Side-chain substitutions in a minibinder directed at a SnoaL-like protein

The target was a SnoaL-like domain-containing protein from Actinomycetota.

Target sequence: MPGKASELVAGAKKWAANYGDFPNGEEGAILTIPLRVRGAWDRNDPELLAEVFTDNGSMLVGDEQLKSPAEVREYMKKAFEGAYAGSRLVETPVVIRKLSETVAFAVTKGGIVLAGETEVAPEREVRATWVIVKDGGDWKLLSHQTSPVAG

Starting minibinder sequence: LHLDKEAYDEADDEVLEVLDEDDSADAVRFLTAFIKVEVFVEKYLGDENADLEAFDDLVAELDRARRAIRLDSELSRKLARAGKRFIRVLRAR

Co-folded model of the target and the binder:
Amino acid sequence: MPGKASELVAGAKKWAANYGDFPNGEEGAILTIPLRVRGAWDRNDPELLAEVFTDNGSMLVGDEQLKSPAEVREYMKKAFEGAYAGSRLVETPVVIRKLSETVAFAVTKGGIVLAGETEVAPEREVRATWVIVKDGGDWKLLSHQTSPVAG
Amino acid sequence: LHLDKEAYDEADDEVLEVLDEDDSADAVRFLTAFIKVEVFVEKYLGDENADLEAFDDLVAELDRARRAIRLDSELSRKLARAGKRFIRVLRAR
């Protein structure tokens, strides 16, 4: 089942085995960012979601460009009480690249699974680009942007 | 890196079973540290050139996350116990 910890760990291991260019398991640390976002979303927890981002981090949700952790928190609180109540986030790794000692990006495939659905509806399927930065020794999310697969 | 594979697999299964049921903030934090260890083991098990100081640092991070789990439910106590057993396997190498 999507969202289970065991599936997340298995996915991270599969990625690491196939794309392990990173010393000392750094790809695992970088992959915790999409996993933390998914975990926060699956709990419908706007505070936990906002915590993943840098102070100037941004996220595109539908048509809304959220430009800070505060905007993420405020928008997603309302969304988890309304249209996205009970929703889950599916993110399957496609590409990960380390650009420097402090910057990486990832591409994932997936999207939002609404309450009552079993998978991402084809019209909501996206590719997501994740810009992930190391800030004070911790990896954080600088940008999460999506593009429709069907568009 | 060398580990008792059977003990590792048993402890791993125990942790994952609890994490599949526990979606608390403490469990998510533990899961984040747990994944880093799991990926390191996947990549470096049996590799004589593995950076064991880096491994020990990841294990310490995981142990800090385990100790931070608030023991306010049966599920949180199960996670803390499973985590402790898992860490013992990692440190027995």

None of the binders was made or assayed, and all structures and effects on binding are computed predictions.

1. With the starting sequence as the working design and baseline, substituting Tyr44 to Lys in the binder's second helix kept predicted affinity about level. The tyrosine had rested against target Asn24 and hydrogen-bonded to its backbone, whereas the lysine found no stable partner. Binder Asp51 also lost its hydrogen bond to Asn24, which suggested that polar bonds to this target loop contributed little.

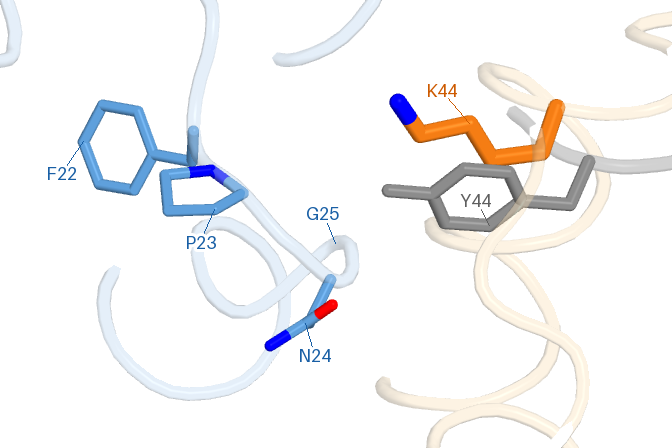
Tyr44 to Lys near target Phe22, Asn24 and Gly25, with the old side chain in gray, the new one in orange and target residues in blue. Here and below, any dashes link polar atoms that lie close in one sampled model; the discussion ignores those that don't recur across predictions.

2. Phe34 to Val, also in the second helix, essentially left predicted binding as it was. The ring had lain against target Val9, but the shorter valine made no lasting contact. Binder Leu16 also came away from Val9, and binder Asp20 lost its hydrogen bonds to target Ser6. The ring was apparently dispensable, perhaps because other binder residues still covered Val9.

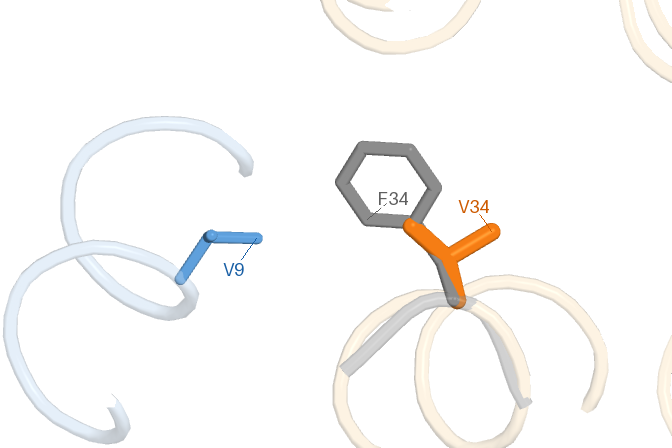
Phe34 to Val beside target Val9.

3. Following Lys36 to Leu in the second helix, the binder was expected to hold the target less tightly. The lysine had lain against target Ala29. No reliable bound arrangement emerged for the leucine variant, so the loss could not be traced to particular contacts. A branched, nonpolar side chain may have been a poor replacement for a flexible, charged one here.

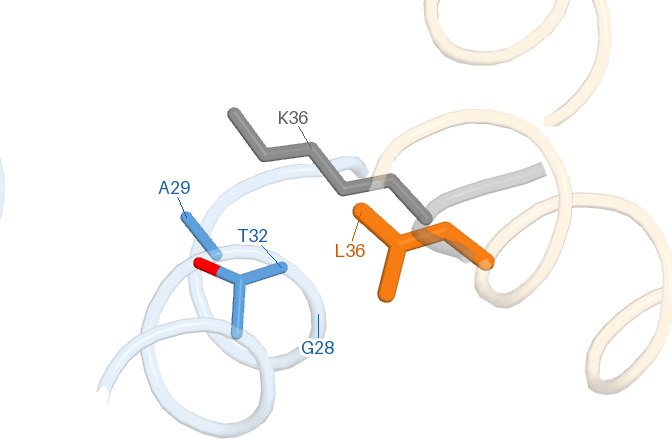
Lys36 to Leu near target Gly28, Ala29 and Thr32.

4. Versus the working design, the Glu38 to Asp variant was predicted to be about as good a binder. From the second helix, the glutamate had touched target Val9 and Lys13 and formed a salt bridge with the latter. Aspartate, one methylene shorter, still touched both but formed no bridge, and binder Asp51 parted from target Asn24. The ion pair therefore seemed to add little, as is common where charges remain exposed to water.

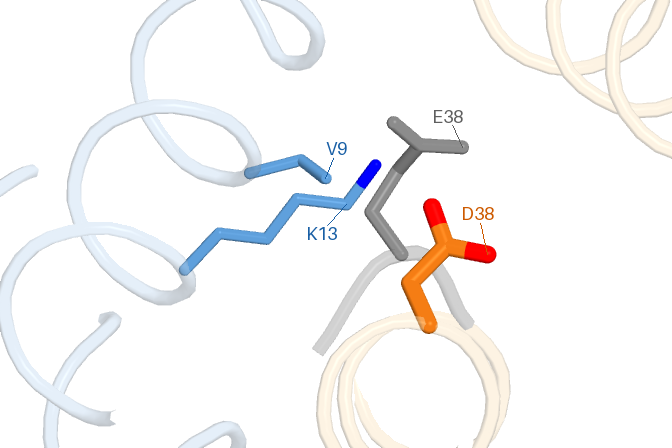
Glu38 to Asp with target Val9 and Lys13.

5. Relative to the working design, Ile35 to Ser kept modelled affinity near baseline. This second-helix isoleucine had fitted against target Val9, Thr32 and Leu35, which the small, polar serine only grazed. Meanwhile, binder Phe40 gained contact with target Gly25. Removing a hydrophobic side chain from such a site would ordinarily be costly, and the contacts did not clearly explain why it was tolerated.

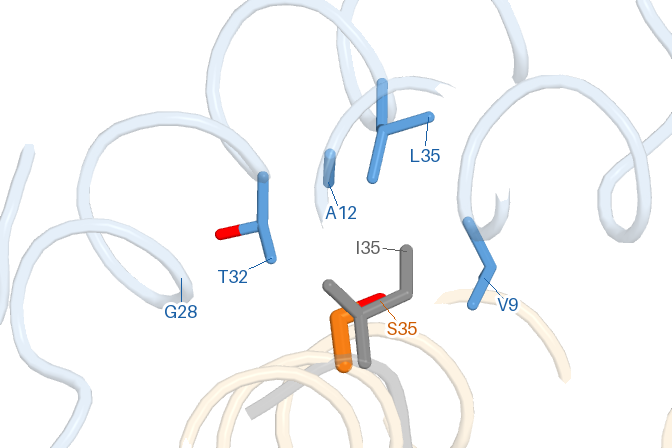
Ile35 to Ser among target Val9, Thr32 and Leu35.

6. The effect of Asp20 to Leu, in the binder's first helix, was to reduce predicted binding. The aspartate had touched target Lys4 and hydrogen-bonded to the backbone of Ala5 and Ser6, as well as to the Ser6 side chain. Leucine lay against target Pro2 and Gly3 instead, and binder Leu16 lost contact with target Val9. A carboxylate is well suited to capping the free backbone NH groups at the start of a helix, and the loss of this cap probably accounted for the decline.

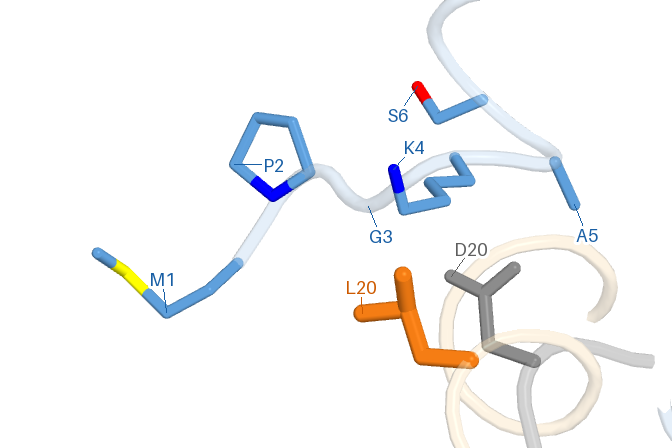
Asp20 to Leu beside target residues Met1 through Ser6.

7. After Leu16 to Met, one turn earlier in the first helix, the binder was predicted to bind about as tightly as the working design. Methionine met target Ser6 and Val9 just as leucine had. The two side chains are similar in size and both nonpolar, so this patch appeared indifferent to whether its partner was branched.

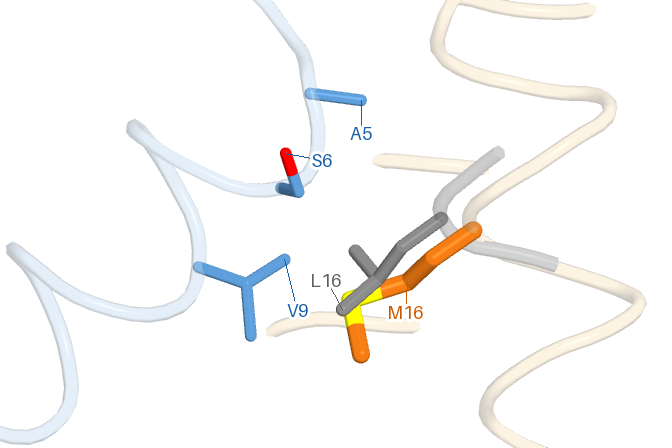
Leu16 to Met near target Ala5, Ser6 and Val9.

8. Compared with the working design, the Val28 to Phe variant was predicted to be a far stronger binder, and it became the new working design. Valine, early in the second helix, had only brushed target Arg43, whereas the phenyl ring settled against Arg36, Gly39 and Arg43. Binder Ala25 also gained contact with target Leu48, and binder Phe40 with target Gly25. Glycine leaves a hollow on a helix surface, and flanking arginines offer long aliphatic stems and flat charged groups that pair well with aromatic rings. The gain most plausibly came from filling a space that valine was too short to occupy.

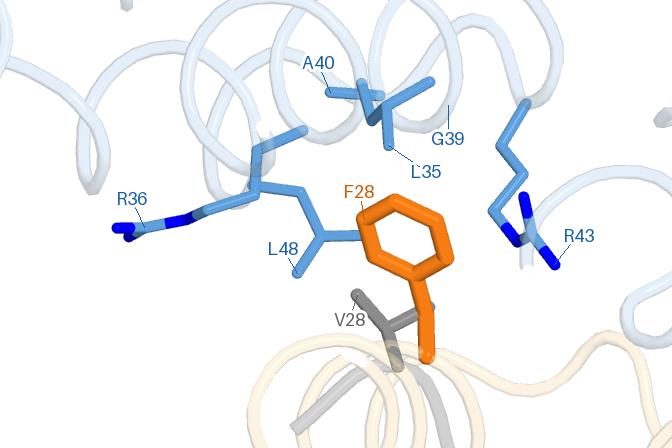
Val28 to Phe with target Arg36, Gly39, Arg43 and Leu48.

9. With the Phe28 design as the baseline, Thr32 to Gln in the binder's second helix lowered predicted affinity. The threonine had sat against target Arg36. Glutamine kept that contact and added a hydrogen bond to the arginine, while binder Asp51 lost its bond to target Asn24. The contacts alone did not account for the decline, although the cost of ordering and desolvating a longer polar side chain may have outweighed the new bond.

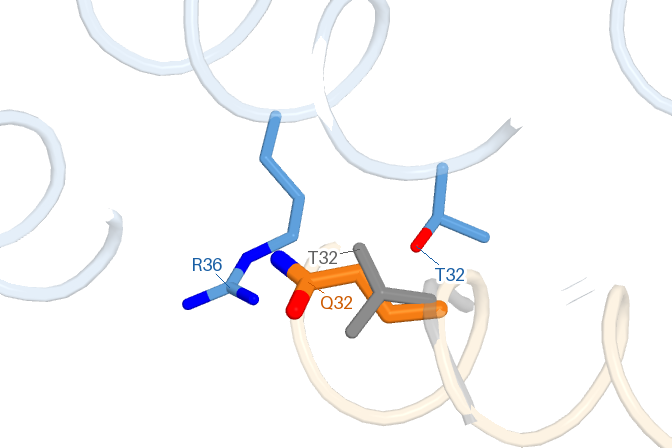
Binder Thr32 to Gln facing target Thr32 and Arg36.

10. Asp20 to Trp, in the first helix, weakened computed binding. Like leucine before it, tryptophan lay against target Pro2 and Gly3 and gave up the hydrogen bonds to Ala5 and Ser6. Binder Ile35 gained contact with target Leu8, but binder Phe40, Tyr44 and Asp51 each lost an interaction with target Asn24. The similar outcome for aliphatic and aromatic replacements supported the inference that nonpolar contact could not stand in for the helix cap.

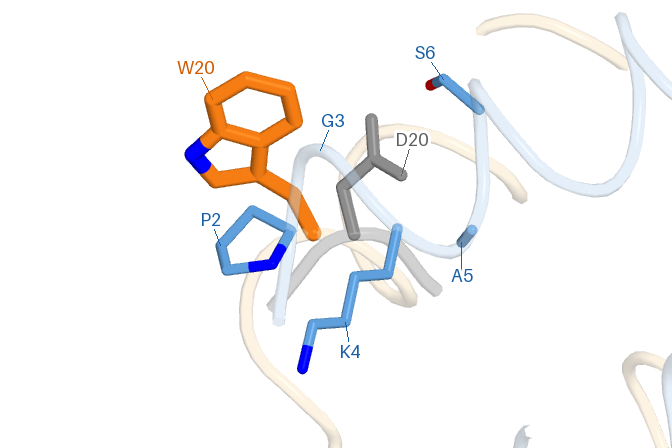
Asp20 to Trp beside target residues Pro2 through Ser6.

11. Following Ile35 to Ala in the second helix, the binder was expected to bind less tightly than the working design. Alanine scarcely reached target Val9 and Thr32, against which isoleucine had fitted. Hydrogen bonds from binder Lys43 to target Phe22, and from binder Tyr44 and Asp51 to target Asn24, also disappeared. Lost bulk alone could not explain the result, because serine had been tolerated here. That trial had preceded Phe28, however, so the difference may have reflected either the side chain or the surrounding design.

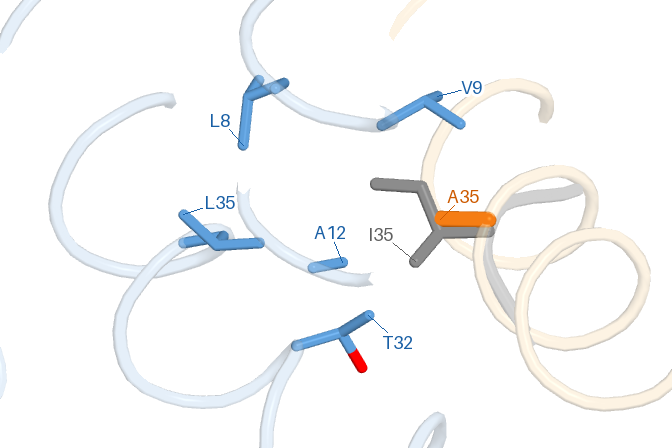
Ile35 to Ala among target Leu8, Val9, Ala12, Thr32 and Leu35.

12. Versus the working design, the Glu42 to Arg variant was modelled as a roughly equal binder. The glutamate, late in the second helix, had lain along target Lys13 and formed a salt bridge with it. Arginine kept the contact without the bridge, and binder Asp51 lost its hydrogen bond to target Asn24. Since even charge reversal was tolerated, contact with the lysine's hydrocarbon stem probably mattered more than pairing with its charge.

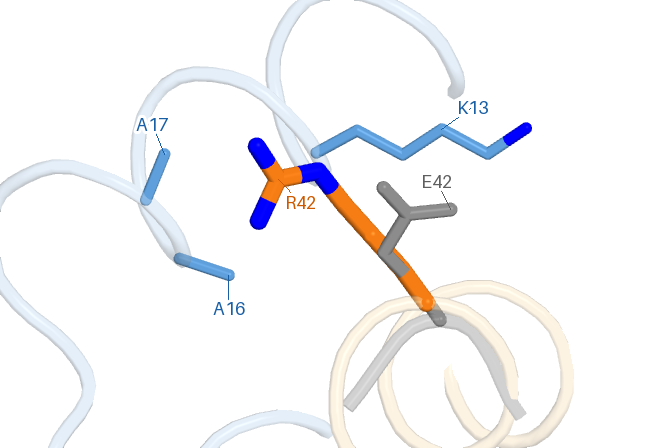
Glu42 to Arg near target Lys13, Ala16 and Ala17.

13. Against the same baseline, Lys43 to Asn kept predicted affinity about where it was. This second-helix lysine had formed salt bridges with target Asp21 and Glu27 and a hydrogen bond to the backbone of Phe22. The shorter, neutral asparagine hydrogen-bonded only to Glu27. Binder Tyr44 also came to touch and hydrogen-bond to Glu27, while both it and binder Asp51 lost their bonds to target Asn24. This polar edge seemed able to exchange one set of bonds for another at little cost.

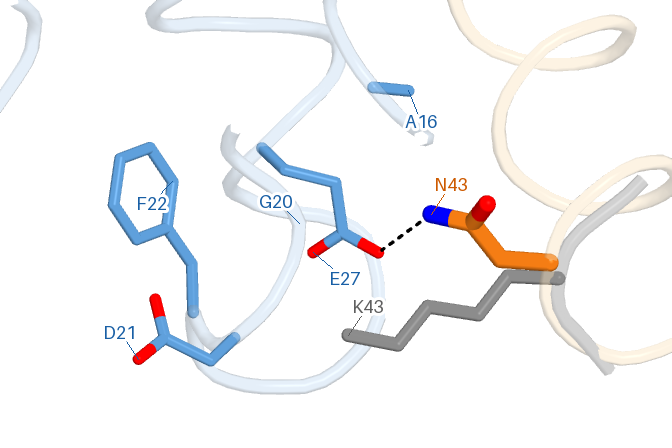
Lys43 to Asn near target Asp21, Phe22 and Glu27.

14. The effect of Lys36 to Tyr, in the second helix, was to diminish predicted binding. Tyrosine retained the lysine's contacts with target Ala29 and Thr32 and added Gly28. Elsewhere, binder Leu16 left target Ser6, and binder Asp23 and Asp51 lost hydrogen bonds to target Arg43 and Asn24, respectively. Taken with the leucine result, this suggested that the site preferred lysine's flexibility or charge to a stiffer, neutral side chain, even one that touched more of the target.

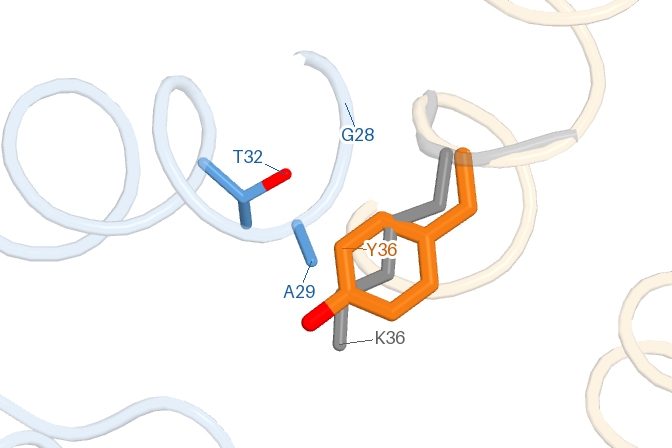
Lys36 to Tyr against target Gly28, Ala29 and Thr32.

15. After Glu42 to Met in the second helix, the binder was predicted to bind more tightly, and this variant became the working design. Methionine gave up the salt bridge to target Lys13 but stayed against that residue and extended to Ala16. Binder Tyr44 gained contact with target Gly25, while binder Leu16 left target Ser6 and binder Asp23 lost its backbone hydrogen bond to target Arg43. The lysine stem and the alanine methyl probably formed a small nonpolar patch, better matched by methionine than by either glutamate or arginine.

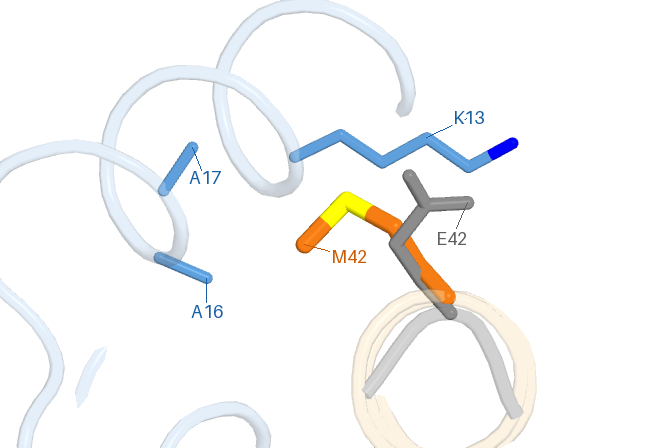
Glu42 to Met near target Lys13, Ala16 and Ala17.

16. Compared with the working design, now carrying Phe28 and Met42, the Leu3 to Ile variant was predicted to bind about equally well. Neither side chain made persistent contact with the target from this loop at the binder's N terminus. An exchange of isomers away from the interface presumably had little to alter.

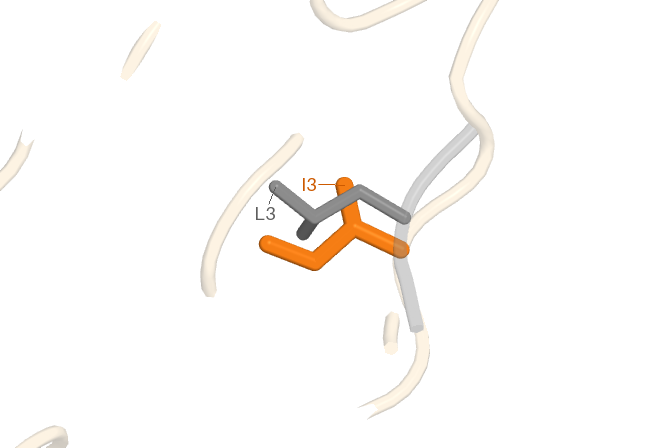
Leu3 to Ile, with no target residue close enough to be drawn.

17. Relative to the working design, Asn49 to Asp held computed affinity near baseline. The position lay in the loop between the binder's second and third helices, and neither the amide nor the carboxylate engaged the target consistently. The added negative charge was probably too remote to matter.

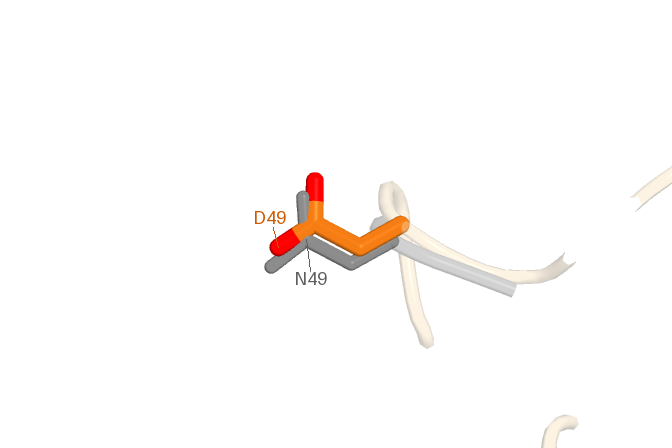
Asn49 to Asp, with no target residue near enough to be shown.

The best design overall carried Val28 to Phe and Glu42 to Met. It was predicted to bind far better than the starting design, and its interface was modelled with confidence.

Final sequence: LHLDKEAYDEADDEVLEVLDEDDSADAFRFLTAFIKVEVFVMKYLGDENADLEAFDDLVAELDRARRAIRLDSELSRKLARAGKRFIRVLRAR

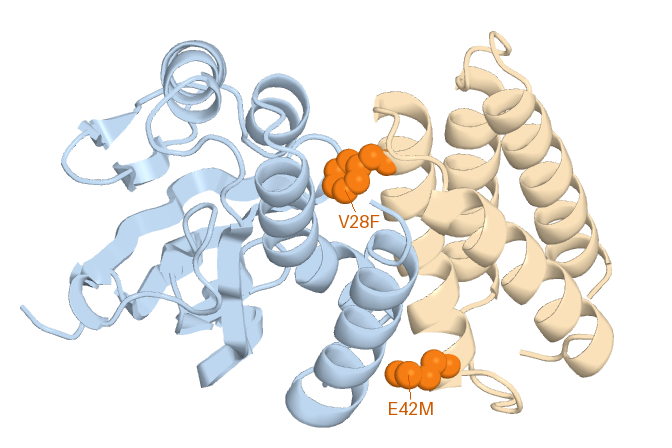
The whole final complex, with the target in pale blue, the binder in pale orange and the side chains that differ from the start as orange spheres.

On this target, the predictions favored a binder helix with well-fitted nonpolar side chains near both ends. The largest gain came from an aromatic ring at binder position 28, which in the final model lay against target Arg36, Gly39, Arg43 and Leu48. At position 42, a flexible, uncharged methionine suited target Lys13 and Ala16. Between them, the binder did well to retain a compact threonine at 32 against target Arg36, and lysine at 36 over target Ala29 and Thr32. Isoleucine at 35, against target Leu8, Val9 and Thr32, was the safer choice, although the evidence there was mixed. From the first helix, aspartate at 20 was favored as a cap for the target helix at Ala5 and Ser6.

The predictions argued against large hydrophobic residues at binder position 20, leucine or tyrosine at 36, glutamine at 32 and, with Phe28 present, alanine at 35. They tolerated the substitutions tried at 16, 34, 38, 43 and 44 and in the loops away from the target. Individual salt bridges and hydrogen bonds to target Asn24 could be given up at little computed cost, so the predictions favored filling open nonpolar surface and preserving the helix cap over pursuing polar pairs at the rim.